The target is 2-iminobutanoate/2-iminopropanoate deaminase from Alphaproteobacteria.

Target sequence: MFGVRSLEEGQPMKIVKSPAVNVPISAAIETGDLVFLSGQIAFREGKIAGETVAEQTEVVIDALEGVLAELGLTLDNVVKTSVWLTDASLFGEFNGVYAERFKAPCPARSTVISGLALPGALVEIDAIASRTSQRG

Starting nanobody, numbered sequentially along the chain: EVQLVESGGGLVQAGGSLRLSCVASGIIIEERLMAWYRQPPGNERDWVATIVKEYTFYADSVKGRFTVSRDNAKNTLYLQMNSLEPEDTATYYCWDRKSKIWGQGTLVTVSS

The predicted pose of the binder on its target:
Amino acid sequence: MFGVRSLEEGQPMKIVKSPAVNVPISAAIETGDLVFLSGQIAFREGKIAGETVAEQTEVVIDALEGVLAELGLTLDNVVKTSVWLTDASLFGEFNGVYAERFKAPCPARSTVISGLALPGALVEIDAIASRTSQRG
Amino acid sequence: EVQLVESGGGLVQAGGSLRLSCVASGIIIEERLMAWYRQPPGNERDWVATIVKEYTFYADSVKGRFTVSRDNAKNTLYLQMNSLEPEDTATYYCWDRKSKIWGQGTLVTVSS
Repeated sequence: MFGVRSLEEGQPMKIVKSPAVNVPISAAIETGDLVFLSGQIAFREGKIAGETVAEQTEVVIDALEGVLAELGLTLDNVVKTSVWLTDASLFGEFNGVYAERFKAPCPARSTVISGLALPGALVEIDAIASRTSQRG
Repeated sequence: EVQLVESGGGLVQAGGSLRLSCVASGIIIEERLMAWYRQPPGNERDWVATIVKEYTFYADSVKGRFTVSRDNAKNTLYLQMNSLEPEDTATYYCWDRKSKIWGQGTLVTVSS
């Protein structure tokens, strides 16, 4: 149906700006019922915060939670996550923190091994949330 | 003041078993994310196992051999280590995520 409509006419968007200056990303974009959150790494005050993937995962999920709060949402609105880990050996340690922070029923998830753009980052997580649906 | 005190380390022959304890004070460990890490001689600290709520997670190198558990009445975290190998030689630390406190460590030496 929307093949010929502009997004502005049929799909209003809300934009959450990145708190970092000179970064060409939005922290989140809400369009229709969906909220697309930028990927987060544990970067705080000019450096990676946390030496372990467990510590970094907490910082990352806190950052996602903060962006959601600006839209009046919580982690319970997250329906999908994508997770990038720098090494397969980090998976169990990461998963422990993730299982603590995301209540069951958990979001859908992809988890993959990949290099990350900033040296020292061990984990990156992005998310898709729904305005009108909660997982629990 | 949060304190974590590990014990139960020692010298053991390959194939043997040990149980490590981590007694916590200043926090109540029930349902908290707590973990065991180890630092082999001359190497960085490696993650071993995590317990949080009803979940447990293990490093691939210890799955099937190690079990993390806790006794809430004694406020104590345990690591049962079976089928020990020389590569398990390390100082073992317990860690509490929320307080970010580490224990002092307990040395495990596995001889061949």

All structures and binding effects described here are computed, not measured.

The first mutant combines F57S and R97P, and its predicted interaction loses much of the starting design's strength. Binder F57 originally rests against target G92, N95, G96 and A99, while binder R97 forms salt bridges with target E58 and E100. The mutant cannot be placed reliably on the target. Losing the aromatic ring, constraining CDR3 with proline, or both may be responsible.

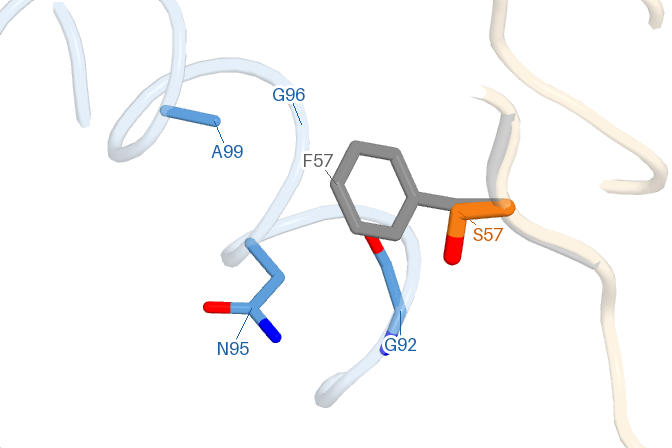
F57S is overlaid on the earlier pose near target G92, N95, G96 and A99, with the old side chain gray, the new one orange and target residues blue. The close-ups each come from a single predicted structure, whose polar contacts are dashed; the text goes by what most predictions agree on, which may be fewer bonds.

The computed binding outcome for K53L, F57N, W95K and R97K, compared with the starting design, is a large loss. Before mutation, binder K53 hydrogen-bonds to the backbone of target E100, and binder W95 lies against target A54 and E55. No dependable pose remains, perhaps because the aromatic surfaces of W95 and F57 disappear together.

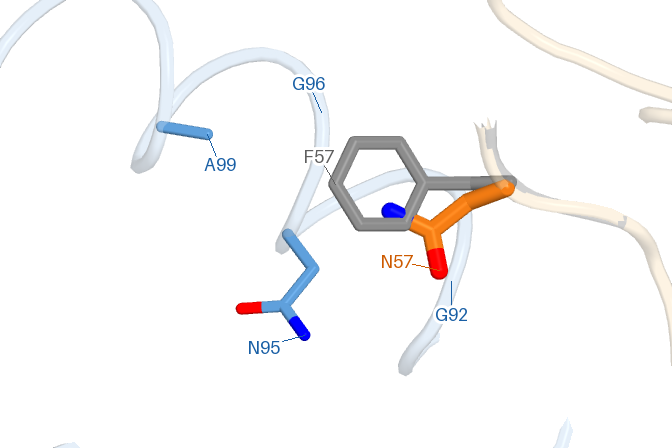
F57N is superimposed on the earlier pose beside target G92, N95, G96 and A99.

If the starting binder receives L33F, T50Y, F57L and R97W, it is expected to bind far less strongly. Binder L33 originally contacts target G96, V97 and E100, and binder T50 just grazes G96. Several larger rings may crowd this target helix, but without a reliable pose the cause is uncertain.

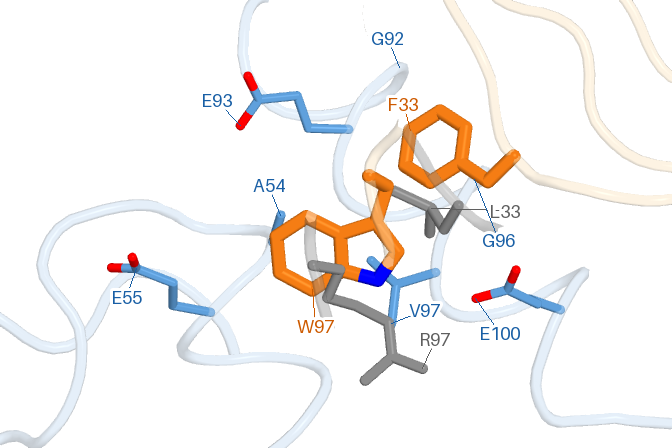
R97W and L33F are shown with target residues including A54, G96, V97 and E100.

With T50R alone, the modelled interaction is much weaker than that of the starting design, and no convincing pose emerges. The small threonine in CDR2 makes only marginal contact with target G96. Although arginine might seem suited to an acidic target, this position probably lacks room for its long, charged side chain.

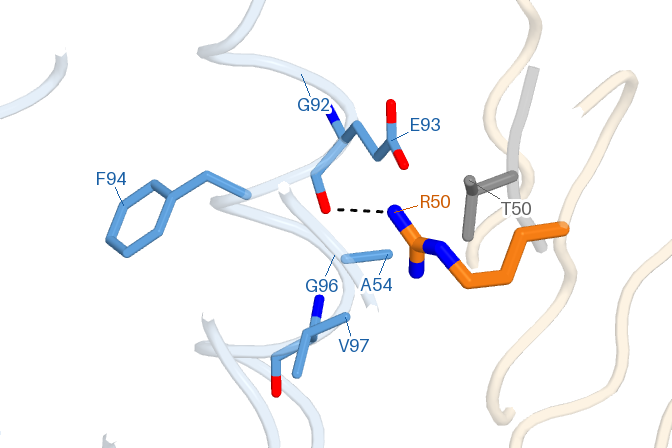
T50R is shown with target residues including G92, E93, G96 and V97.

For R97N, the predicted outcome against the starting design is a large gain. Binder R97 forms salt bridges with target E58 and E100 and touches V97, whereas asparagine hydrogen-bonds to the same glutamates. Binder W95 also loses contact with target A54. These contacts do not readily explain the gain, though arginine may fit awkwardly here despite its favorable charge. This mutant becomes the best design so far.

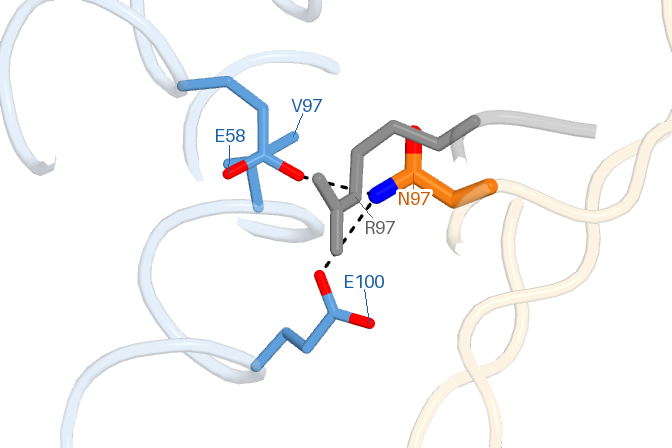
R97N appears beside target E58, V97 and E100.

Adding Y58L and N97Y is expected to make this design bind more strongly. Binder Y97 trades asparagine's hydrogen bonds for packing against target E58, V97 and E100. Binder W95 regains target A54 and binder K100 gains a salt bridge to target E58, while binder F57 loses target A99. Binder position 58 has no persistent target contact before or after, so the tyrosine is a plausible but unproven cause. Both mutations are carried forward.

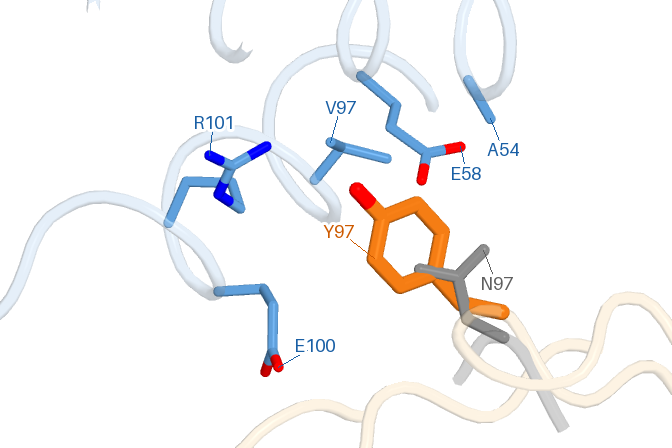
N97Y is drawn with target A54, E58, V97, E100 and R101.

The predicted interaction of the T50I, V52I, F57L and K100Y mutant weakens sharply against the best design so far, leaving no trustworthy pose. Binder V52 previously sits against target G96 and E100. The mutations add bulk beside that helix, remove the F57 ring and eliminate the charge paired with target E58, any of which could matter.

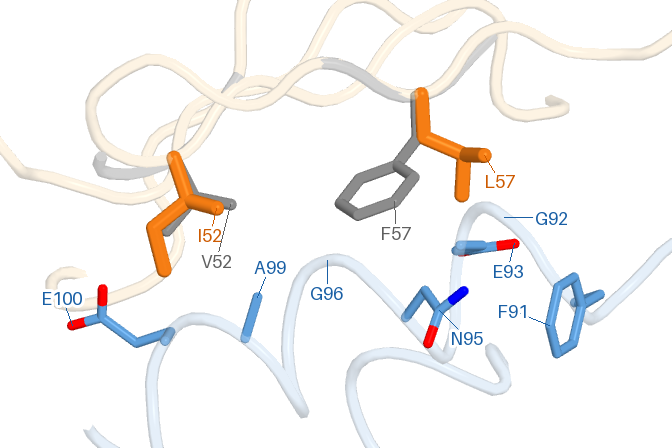
F57L and V52I are overlaid on the earlier pose near target G92, N95, G96 and E100.

The computed outcome for T50I, Y55N, F57M and K100G, relative to the best design so far, is a large loss. The binder gives up Y55, which leans on target A99, along with the F57 ring and the K100 salt bridge. Methionine keeps position 57 hydrophobic but offers no flat face. The mutant's placement is uncertain, and the individual effects cannot be separated.

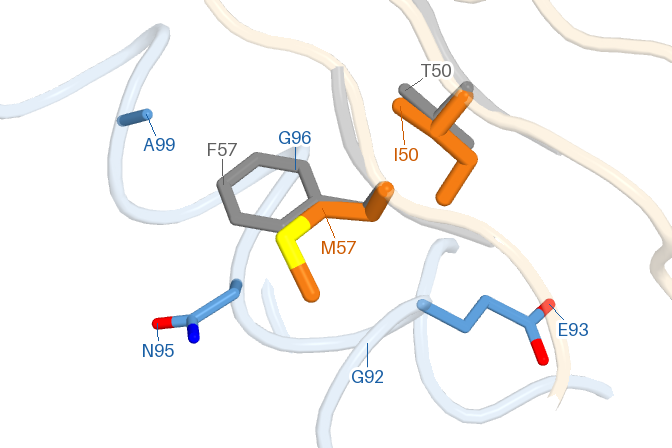
F57M and T50I are superimposed on the earlier pose beside target G92, E93, N95, G96 and A99.

If the best design so far takes Y55W, F57L, Y97F and K100R, it is predicted to bind much less strongly. The original side chains contact target A99, the G92 to G96 stretch and the region around E58. Most of these mutations preserve chemical character, yet no credible pose results. Loss of the F57 ring is again a suspect, although it is not isolated.

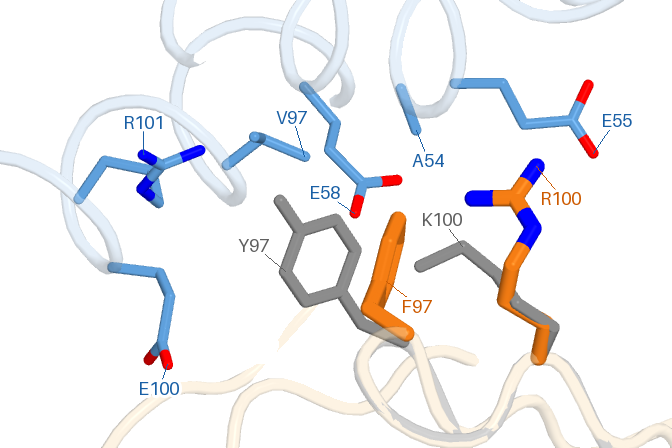
Y97F and K100R are laid onto the earlier pose near target E55, E58, V97 and E100.

The modelled interaction of the E30D, M34L, Y55L and Y97K mutant gains strength over the best design so far. Binder K97 keeps tyrosine's packing against target E58 and V97 and adds salt bridges to E58 and E100, despite approaching the positive target R101. Lysine's hydrocarbon stem and charged tip appear to suit this mixed surface. Binder positions 30 and 34 make no lasting target contact, and L55 only brushes target A99.

Elsewhere, binder Y37 gains contact with target T52, and binder W95 with target E55. Binder L33 and V52 lose target G96, and binder K53 loses a hydrogen bond to the backbone of target A99. All four mutations are retained.

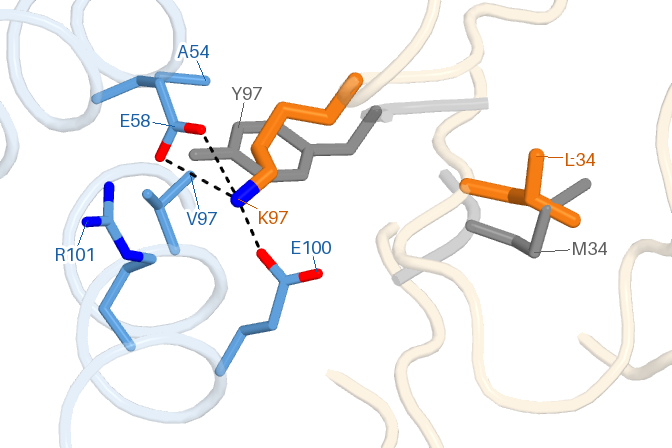
Y97K and M34L are shown with target A54, E58, V97, E100 and R101.

The predicted outcome for the reversal K97Y, compared with the best design so far, is a loss. Tyrosine lies against target E58, V97 and E100 but cannot form lysine's salt bridges. Binder Y37 and W95 lose target T52 and E55 respectively, and new contacts from binder F57 to target G92 and binder K100 to target E58 apparently do not compensate. This single mutation isolates lysine's advantage over tyrosine in this background, and K97 stays.

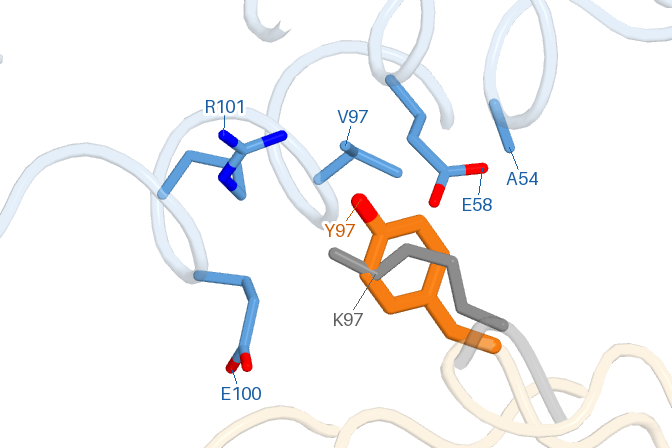
K97Y appears among target A54, E58, V97, E100 and R101.

With I28T, E31K, V52F and K97H, the binder is expected to bind far less strongly than the best design so far. It adopts a different pose, in which binder F52 meets target L118 and P119, and binder H97 skims target K47, I48, P119 and G120. Binder positions 28 and 31 make no consistent contact in either pose. Added bulk at 52 and the loss of lysine's salt bridges may disfavor the original site.

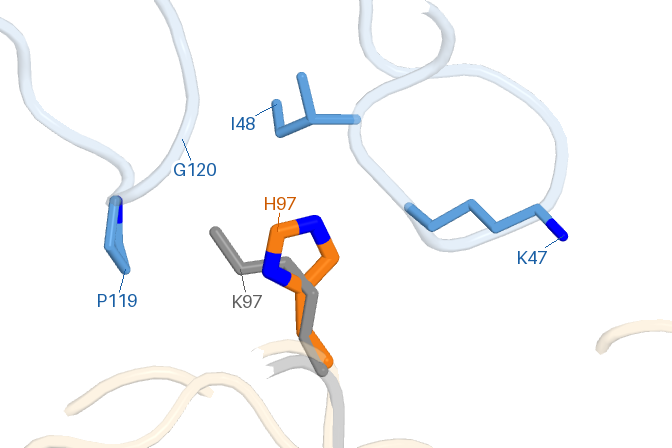
K97H is shown near target K47, I48, P119 and G120, with the old binder laid onto the new pose.

The computed interaction of the K97R mutant is much weaker than that of the best design so far. Arginine keeps the salt bridges to target E58 and E100, remains near R101 and even adds packing against E100, so the contacts do not explain the loss. Its broad guanidinium group may fit less well than lysine's compact tip, consistent with the earlier gain from R97N.

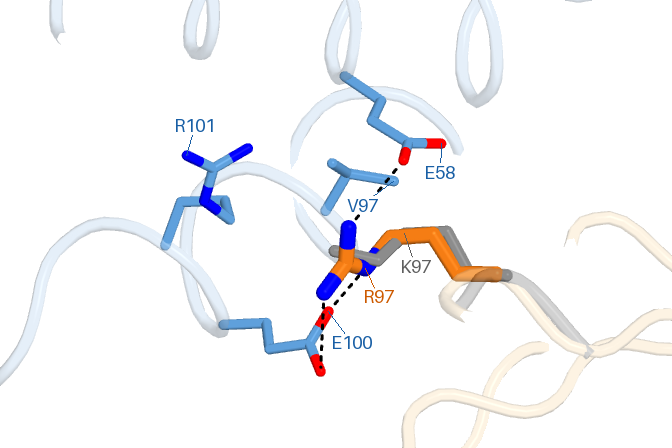
K97R is drawn beside target E58, V97, E100 and R101.

For T50N and L55F, the predicted outcome against the best design so far is a large loss. Binder N50 hydrogen-bonds to the backbone of target G92, and binder F55 rests on target A99. Binder L33 and V52 recover target G96, and binder K53 its bond to the A99 backbone, while binder K97 no longer lies near target R101. However, binder Y37 and W95 lose target T52 and E55. Closer contact along CDR2 may come at the expense of more valuable packing elsewhere.

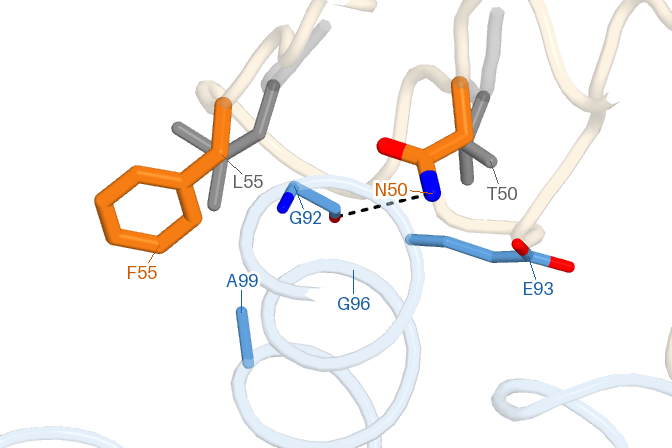
T50N and L55F appear with target G92, E93, G96 and A99.

If the best design so far receives V52L, it is expected to bind less strongly. Leucine keeps valine's contact with target E100 and also reaches A99, and binder K97 is no longer close to target R101. These seemingly helpful changes leave the loss unexplained, although the shorter, beta-branched valine may fit the helix better.

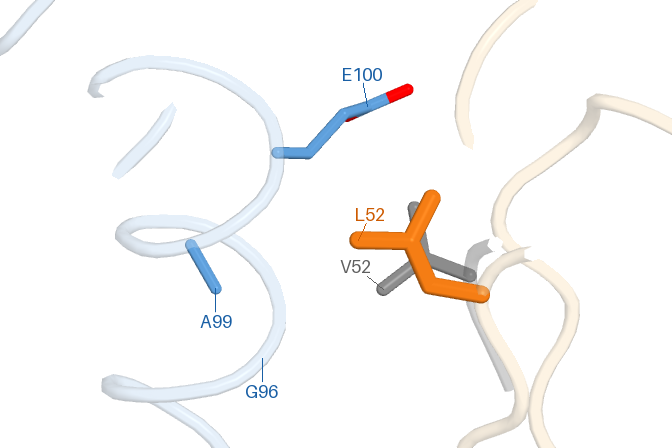
V52L is shown beside target G96, A99 and E100.

The best design overall differs from the start by E30D, M34L, Y55L, Y58L and R97K. It has a confidently modelled interface and is predicted to bind far more strongly than the starting nanobody.

Final sequence: EVQLVESGGGLVQAGGSLRLSCVASGIIIDERLLAWYRQPPGNERDWVATIVKELTFLADSVKGRFTVSRDNAKNTLYLQMNSLEPEDTATYYCWDKKSKIWGQGTLVTVSS

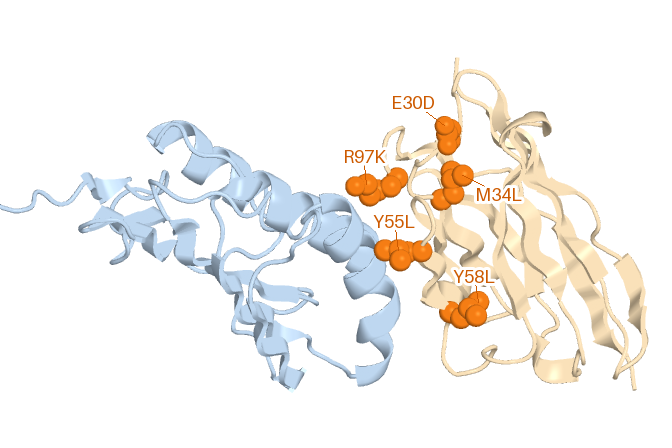
The final complex has the target in pale blue, the binder in pale orange and the side chains that differ from the start as orange spheres.

The predictions favor a binder that covers this target's helical, acidic surface with hydrophobic and aromatic side chains. Binder Y37 and W47 meet target T52, G92 and E93, with Y37 hydrogen-bonding to E93. Binder W95 covers target A54 and E55, binder F57 covers target N95 and G96, and binder L33 and V52 supply aliphatic packing around target V97 and E100. At binder position 97, the predictions favor lysine, which pairs with target E58 and E100, over tyrosine and especially arginine.

They also favor keeping the binder's small T50, compact V52 and aromatic F57, although F57 is only ever replaced alongside other mutations. The changes to avoid are arginine at binder position 50 or 97 and extra bulk at 52, even where the larger side chain offers a matching charge or additional contact.